The target was a Bacillota protein containing a dinitrogenase iron-molybdenum cofactor biosynthesis domain, and the sequence used may be just one domain of it.

Target sequence: MMIAAATEENGMSAVIPDTMERAKGVMLFDLETDDPPRFVTENLAKHIVEAQCEALLCGFIYDTQFFETVAGAGVTRYLAAGLTVEEAVTAMNAYQLNMIPDYVGGPGCSDHGHDHEDCGCEKS

The site combined a short strand with neighboring loops and helix ends, offering aromatic, aliphatic and charged side chains. Facing it was a helical minibinder of 91 residues.

Starting binder: MEKIDEEAEKKLSGRIRLLMKWKKEAIKEIKKYEDDKSKILELLNELEKLKQENIEEYKKLKEKGVPKSYIEQYDAVLGEFDAYLEKVLSQ

Folding the sequences together gives this model.
Amino acid sequence: MMIAAATEENGMSAVIPDTMERAKGVMLFDLETDDPPRFVTENLAKHIVEAQCEALLCGFIYDTQFFETVAGAGVTRYLAAGLTVEEAVTAMNAYQLNMIPDYVGGPGCSDHGHDHEDCGCEKS
Amino acid sequence: MEKIDEEAEKKLSGRIRLLMKWKKEAIKEIKKYEDDKSKILELLNELEKLKQENIEEYKKLKEKGVPKSYIEQYDAVLGEFDAYLEKVLSQ
Repeated sequence: MMIAAATEENGMSAVIPDTMERAKGVMLFDLETDDPPRFVTENLAKHIVEAQCEALLCGFIYDTQFFETVAGAGVTRYLAAGLTVEEAVTAMNAYQLNMIPDYVGGPGCSDHGHDHEDCGCEKS
Repeated sequence: MEKIDEEAEKKLSGRIRLLMKWKKEAIKEIKKYEDDKSKILELLNELEKLKQENIEEYKKLKEKGVPKSYIEQYDAVLGEFDAYLEKVLSQ
């Protein structure tokens, strides 16, 4: 199970920033093997898709094209801002993370009947 | 419900993972035949059948006491799968 995690630095103890835009790169790792994690800093969406990641652990996504590329390839996005990569994996496996339904301001991002930030969109 | 049936929990986790996998495989297969509407409709029909069988098992597992977060995750993944199939059908 290939996983991507958006981080400000290389490492499985790195913290996931509040927004995908703030990430310096993406950690790519397989939960089913002991292969060493990779860290890529360019062409992030392309690497996520080409690695056949099943999930992306990240903050809120503002870039429409990034979201559509990743989601359009069937990559599930989980809101994990403020967690380390290791913490986010644990929470994802326990189904404690909310899925990110859309880019900020997208149709699926509006909270249906809540008028709150729980839809995985950024709030202040 | 505080009573968790651990076997049902494991099976529901498997149902969630299967939906996620089917979504990725469906995207890959549908891109392969994007100019063949007859083939796409055939794939959509098969995917709808697989989805309904998974939903029926999901309903049974829900009744056995599973964590609320697993139910929420299943519903979210199913919602994305449905949205994708509707998008393909409307093209």

The binder's helix 1 ran from the target's Y95 and M1, past T76, to the turn around G74. Helix 3 met the target's Y95, Y78, M99 and R77. All structures and effects described here came from a structure prediction model, and binding was never measured.

Each candidate carried mutations in the binder and was compared with the parent, the leading design at that point. Mutations were carried forward only when a candidate improved on its parent.

## Candidate 1: K31E/A76L/V77I

The binder's K31, in helix 1, grazed the target's G72, while A76 and V77, in helix 3, rested against the target's M99.

By the model, this candidate was probably less likely to bind. The binder shifted, with E31 still grazing the target's G72, L76 keeping contact with M99, and I77 only brushing T76, Y78 and M99. Extra bulk on helix 3 may have displaced it, though the charge reversal could also have contributed.

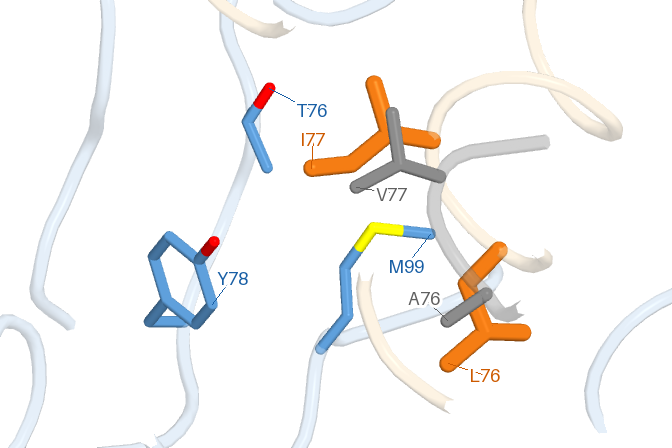
A76L and V77I near the target's T76, Y78 and M99, with old side chains in gray, new ones in orange and target residues in blue. The close-ups each come from a single predicted structure, whose polar contacts are dashed; the text goes by what most predictions agree on, which may be fewer bonds.

## Candidate 2: S13F/S69Y/Y70F

All three positions faced the target's Y95. The binder's S13 hydrogen-bonded to it, Y70 lay against it, and S69 lightly touched both it and the target's A94.

Binding became far less likely in the model, which could no longer place the binder reliably. Replacing two small serines with aromatic rings may have crowded the space around that tyrosine.

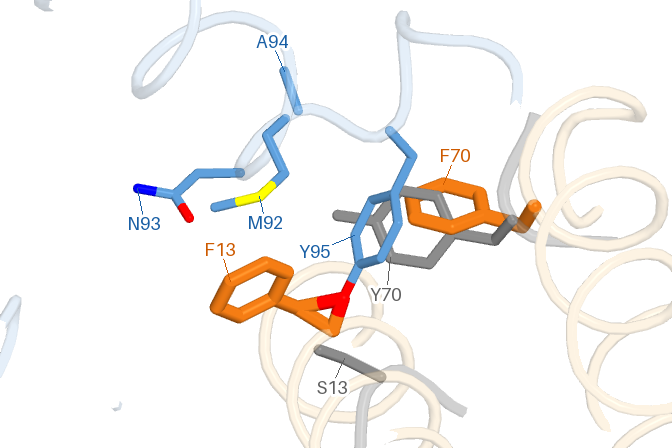
S13F and Y70F with the target's M92, N93, A94 and Y95.

## Candidate 3: K23E/K31W/S69E

The binder's K23 lay against the target's G74 and hydrogen-bonded to T76, close to the like-charged R77. Binder residues K31 and S69 made only glancing contacts.

The model judged this candidate much less likely to bind and found no dependable arrangement. Glutamate at 23 might have eased repulsion from the target's R77, but it could not donate a hydrogen bond as lysine did. Either accompanying mutation could also have been responsible.

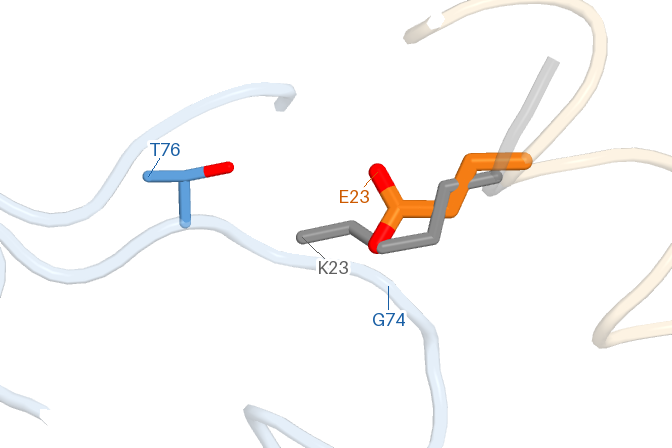
K23E, overlaid on the parent's pose, with the target's G74 and T76.

## Candidate 4: K24E/L43F/A76M

The binder's K24 lay across the target's E54 and G74, and A76 touched the target's M99. L43, in the binder's helix 2, had no consistent contact with the target.

The predicted chance of binding fell sharply, and no convincing complex formed. One plausible cause was the new negative charge beside the target's E54, although position 76 had also been enlarged again.

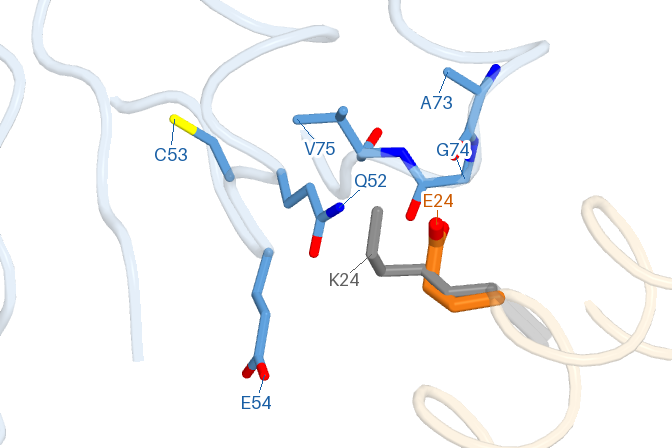
K24E, overlaid on the parent's pose, among the target's Q52, C53, E54 and G74.

## Candidate 5: S13F

This mutation, now on its own, replaced the binder serine that touched and hydrogen-bonded to the target's Y95.

The candidate was less likely to bind, according to the model. F13 lay against the target's N93 and Y95 and made a backbone hydrogen bond with the latter, while the binder's V77 lost the target's M99. The ring apparently fitted worse than a small hydroxyl-bearing side chain. The milder loss here suggested that the other mutations in candidate 2 had added harm.

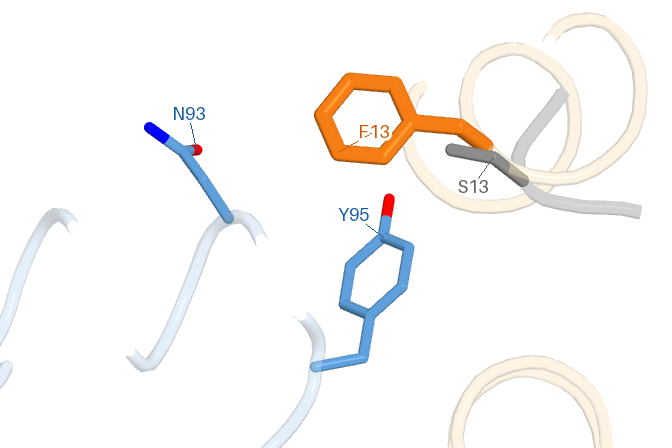
S13F beside the target's N93 and Y95.

## Candidate 6: S13F/R17H/I27V

These mutations spanned the binder's helix 1, where S13 met the target's Y95, R17 lay against M1, and I27 covered G72 and A73.

In the model, binding was far less likely, and the binder's placement became uncertain. Since S13F alone had cost less, R17H, I27V or their combination probably deepened the loss. Valine may have been too short to cover the target's turn.

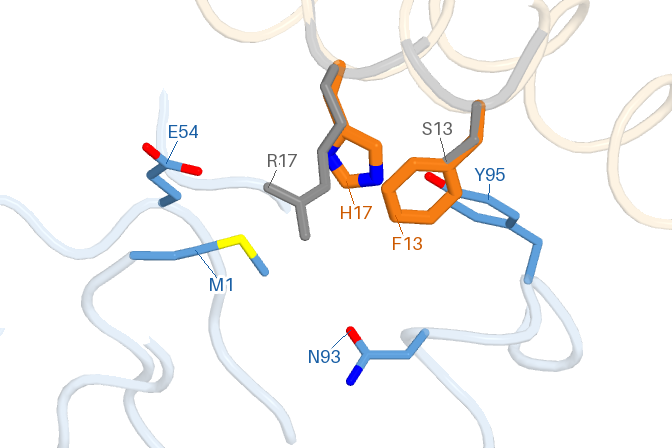
R17H and S13F, overlaid on the parent's pose, near the target's M1, N93 and Y95.

## Candidate 7: M20Q/K23R/I27Q

In the binder's helix 1, M20 rested on the target's T76, K23 engaged G74 and T76, and I27 lay over G72 and A73.

This combination was predicted to be much less likely to bind, with no trustworthy docking. Two nonpolar side chains had become amides, which are costly to bury without hydrogen-bond partners. That may explain the loss, though the bulkier arginine was not tested separately.

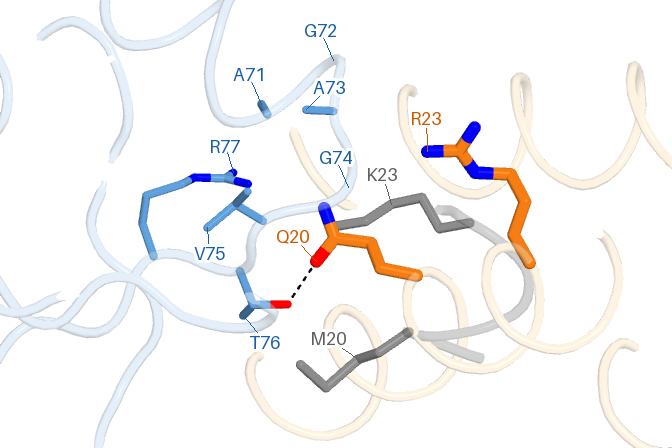
M20Q and K23R along the target's A71 to R77.

## Candidate 8: Q73N

The binder's Q73, in helix 3, hydrogen-bonded to the target's Y78 and nestled among Y78, Y95 and M99.

The model rated this candidate more likely to bind, and it became the parent. N73 kept the bond to the target's Y78 and touched both tyrosines, while giving up M99 and adding a hydrogen bond to the L97 backbone. The binder's S69 gained a bond to the target's Y95 backbone and K24 reached the target's Q52, although V77 lost M99. An amide shorter by one methylene probably let helix 3 seat better while keeping its polar partner.

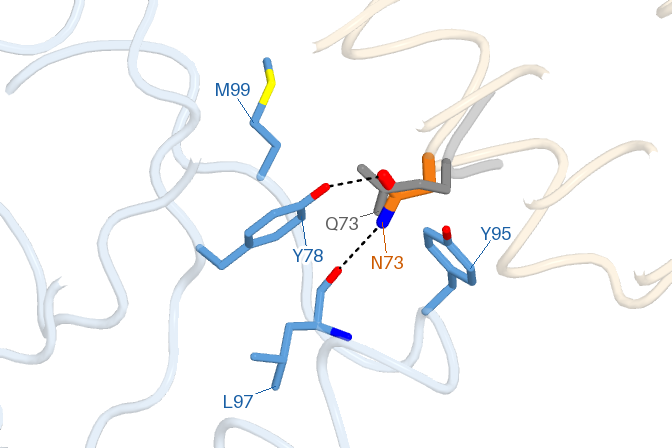
Q73N among the target's Y78, Y95, L97 and M99.

## Candidate 9: I16T/K28G/E80Q

The binder's I16 leaned on the target's Y95, K28 brushed the target's Q52, and E80 formed a salt bridge with the target's R77.

Modelled binding became far less likely, and no well-defined complex emerged. Threonine offered the tyrosine less nonpolar surface, and neutral glutamine could not form a salt bridge. Either change could have mattered.

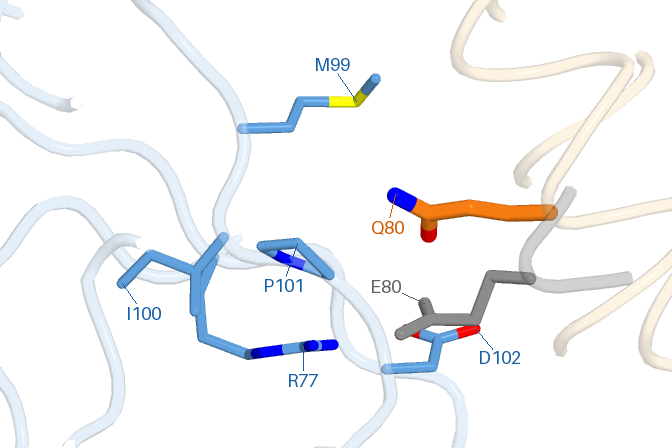
E80Q near the target's R77, M99 and P101.

## Candidate 10: S69D

In this parent, the binder's S69 hydrogen-bonded to the target's Q96 and to the backbone of Y95.

Aspartate left the design less likely to bind, by the model. D69 merely skimmed those two residues, and the binder's K24 lost contact with the target's C53. Serine's hydroxyl can both donate and accept hydrogen bonds, whereas a carboxylate only accepts, so aspartate was probably a poorer match for this loop.

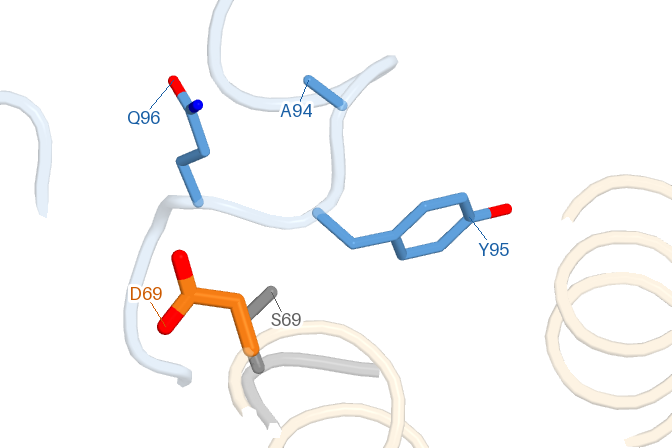
S69D beside the target's A94, Y95 and Q96.

## Candidate 11: S13Q/S69Q/E80Q

The binder's S13 and S69 both hydrogen-bonded to the target's Y95, with S69 also bonding to Q96. The binder's E80 paired with the target's R77.

The model found binding much less likely and could not settle on a placement. Glutamine was polar, but perhaps too long for the serine positions, and at 80 it again removed the charge.

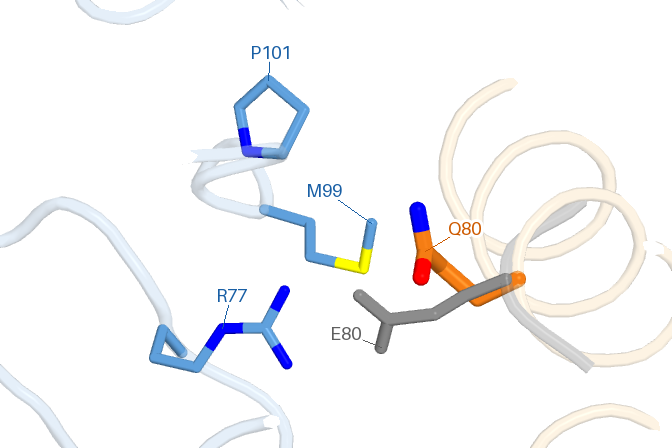
E80Q, overlaid on the parent's pose, with the target's R77, M99 and P101.

## Candidate 12: S13T/N73L/A76N

The binder's S13 engaged the target's Y95, N73 hydrogen-bonded to Y78 and the L97 backbone, and A76 touched M99.

This candidate was far less likely to bind in the prediction, and its docking was unreliable. Leucine resembled asparagine in shape but could make neither side-chain hydrogen bond, a plausible cause. A polar group against the target's M99, or branching at binder position 13, may have added to the cost.

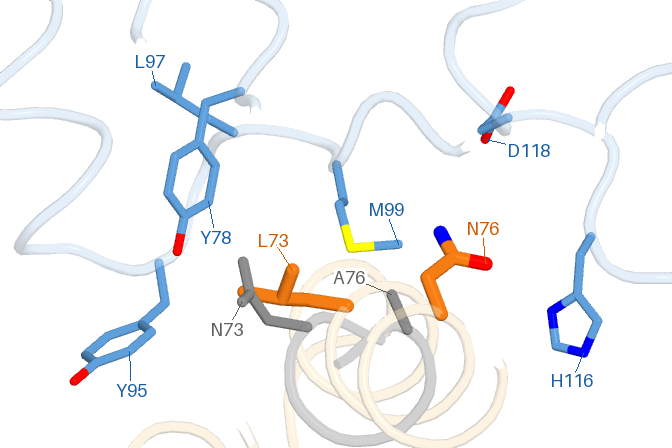
N73L and A76N near the target's Y78, Y95, L97 and M99.

## Candidate 13: I16T/A76G/E80K

The binder's I16 and A76 made nonpolar contacts with the target's Y95 and M99, respectively, and E80 paired with the target's R77.

A steep drop in the predicted likelihood of binding followed, leaving no credible complex. Lysine would be expected to repel the arginine, while the other mutations removed nonpolar surface. Their separate effects were unknown.

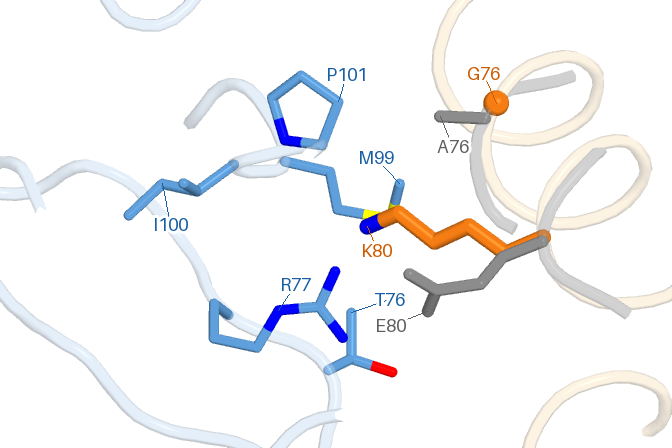
E80K and A76G, overlaid on the parent's pose, near the target's T76, R77 and M99.

## Candidate 14: I16L/K28G/E80D

As before, the binder's I16 lay against the target's Y95, K28 grazed Q52, and E80 formed the salt bridge with R77.

By the model, this design was more likely to bind, so it took over as parent with all three mutations. D80 kept the salt bridge and also touched the target's M99. L16 only brushed the target's Y78 and Y95, and G28 made no lasting contact.

Helix 1 rearranged its contacts: the binder's S13 let go of the target's Y95 as L12 took it up, M20 reached the target's Y78, and K23 bonded to the target's G74 backbone. A shorter acid may have allowed a closer fit, but no mutation could be credited individually. K28G, also present in candidate 9, was evidently tolerable in this setting.

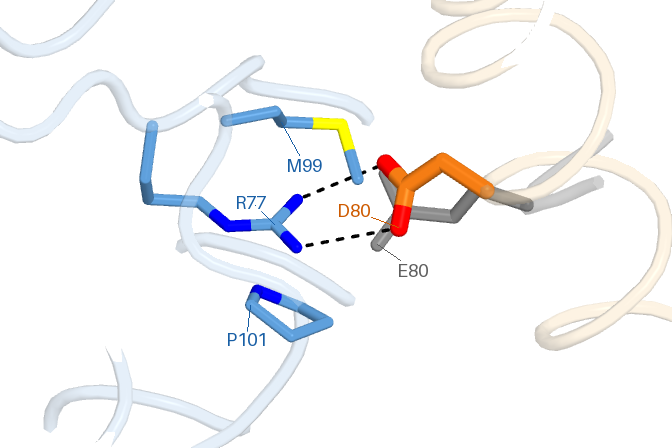
E80D with the target's R77, M99 and P101.

## Candidate 15: Y70A

The binder's Y70, in helix 3, lay against the target's Y95.

Trimming it made binding less likely in the model. A70 still touched that tyrosine, and the binder's L16 and N73 gained contact with the target's Y95 and Y78, respectively. However, the binder's L12 and M20 lost their tyrosine contacts, and N73 lost a bond to the target's Y95 backbone. The large ring had probably helped enclose Y95 in a way that a methyl group could not.

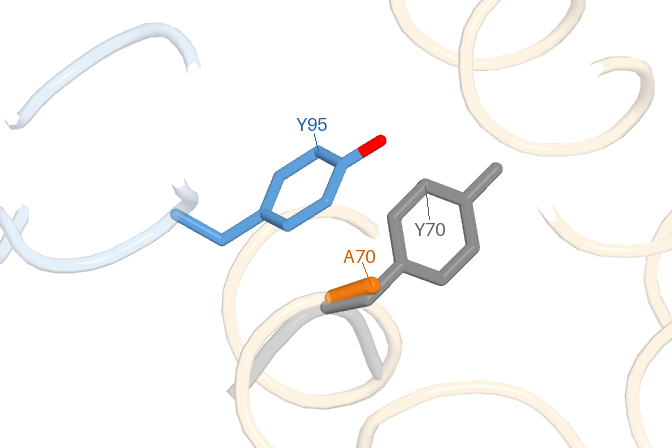
Y70A beside the target's Y95.

## Candidate 16: L12Y

The binder's L12, in helix 1, rested against the target's Y95.

The model considered this candidate about as likely to bind, and the parent stayed. Y12 kept the contact and added a backbone hydrogen bond with the target's Y95, and the binder's S13 and L16 also gained contacts nearby. Meanwhile, the binder's I27 lost the target's G74, and N73 lost its bond to the target's L97. Gains and losses seemed to cancel.

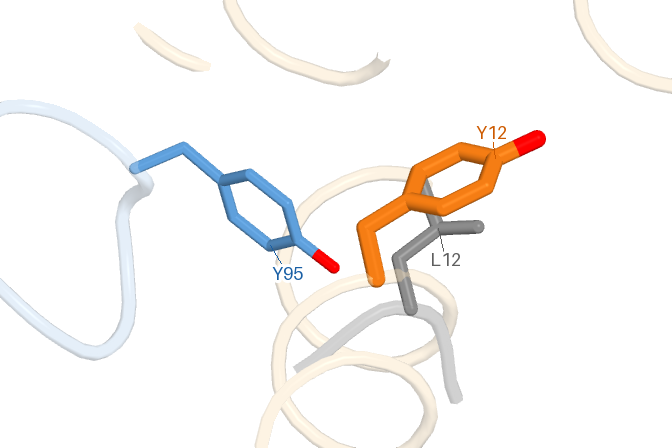
L12Y beside the target's Y95.

## Candidate 17: L16I/K51L/Y74F

The binder's L16 lightly touched the target's Y78 and Y95. Neither K51, in its helix 2, nor Y74, in its helix 3, had a regular contact with the target.

Binding was predicted to be more likely, and this candidate became the parent. The restored I16 settled against the target's Y95, and the binder's N73 came to rest on Y78 while losing its bond to the Y95 backbone. L51 and F74 stayed off the interface. Better packing at 16 or a steadier binder fold might have helped, but the contacts could not decide between these explanations.

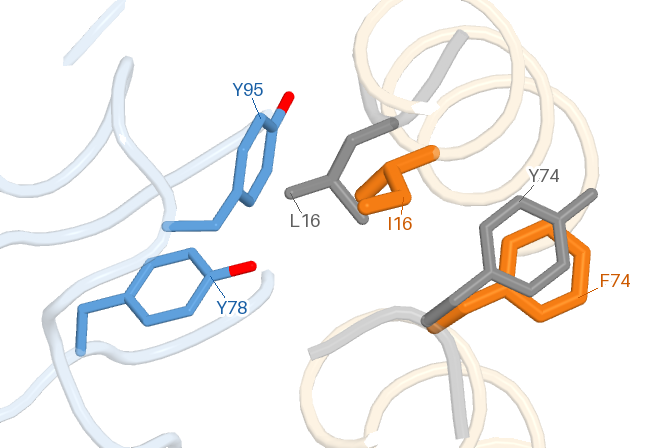
L16I and Y74F with the target's Y78 and Y95.

## Candidate 18: I27L/S69T/D80E

The binder's I27 covered the target's A73 and G74, S69 hydrogen-bonded to Q96, and D80 engaged R77 and M99.

Although each mutation was conservative, the model made binding far less likely and gave no reliable placement. Glutamate at 80 had been compatible with earlier parents, so chemical class alone did not explain this. Small changes in length and branching may have added up to a poor fit.

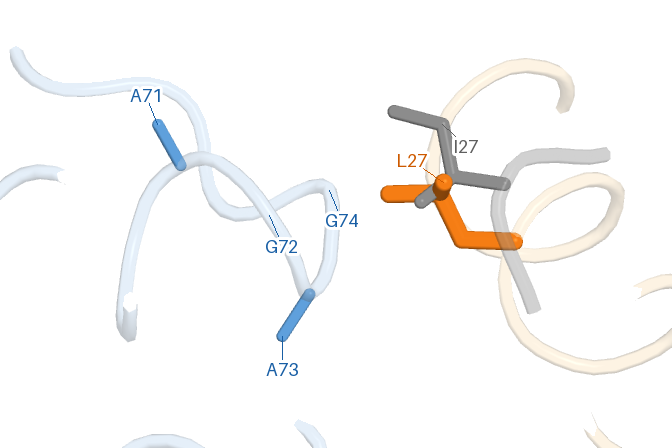
I27L beside the target's A71, G72, A73 and G74.

## Candidate 19: R17H

The binder's R17, in helix 1, lay against the target's M1.

The predicted likelihood of binding was essentially unchanged, so the mutation was not kept. H17 retained that contact and hydrogen-bonded to the target's N93, and the binder's P67 gained contact with the target's Y95. The position apparently did not need arginine's charge, which made R17H a weaker suspect in candidate 6.

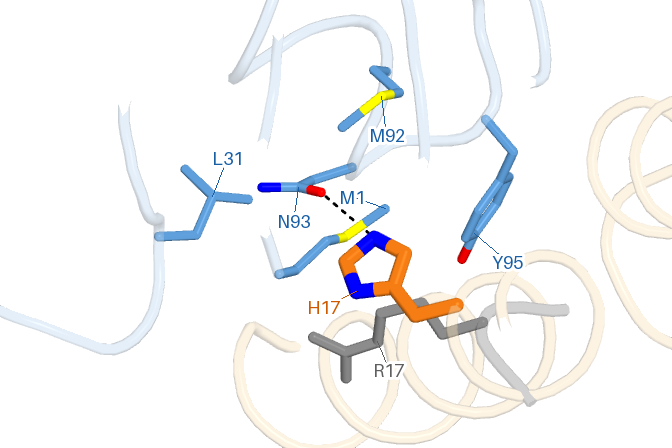
R17H near the target's M1, N93 and Y95.

## The final design and the target's preferences

The best design overall was candidate 17, which differed from the start by K28G/K51L/Q73N/Y74F/E80D. The model placed it confidently and rated it far more likely to bind than the starting binder.

Final binder: MEKIDEEAEKKLSGRIRLLMKWKKEAIGEIKKYEDDKSKILELLNELEKLLQENIEEYKKLKEKGVPKSYIENFDAVLGDFDAYLEKVLSQ

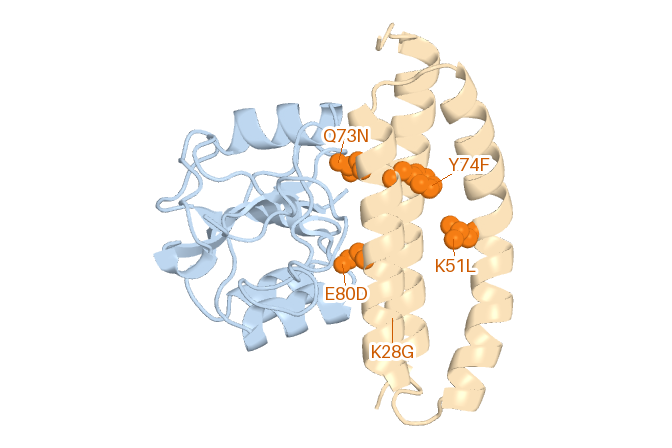
The whole final complex, with the target in pale blue, the binder in pale orange and side chains that differ from the start as orange spheres.

The predictions favored surrounding the target's Y95 with both bulky and small side chains. The binder supplied an aromatic ring at 70, an aliphatic residue at 16, and serines at 13 and 69, which in the final complex hydrogen-bonded to the target's Y95 and Q96, respectively. A short amide at binder position 73 linked the target's Y78 and L97 backbone. Single mutations gave the clearest support for S13, S69, Y70 and N73, while binder positions 12 and 17 each tolerated a substitution.

The remaining preferences were less certain because they came from combined mutations. The model favored an acid at binder position 80, finally aspartate, opposite the target's R77, and alanine at 76 against the target's M99. Along helix 1, it favored nonpolar M20 and I27 over the target's strand and turn, with K23 bonding to the target's G74 and T76, and K24 lying by the target's Q52 and E54. At the edge, the binder's K87 formed an untested salt bridge with the target's E68.

The predictions argued against bulk at binder position 13, aspartate at 69 and loss of the ring at 70. More tentatively, they disfavored polar replacements at 16, 20 and 27, acids at 23 and 24, a nonpolar residue at 73, and removing or reversing the charge at 80.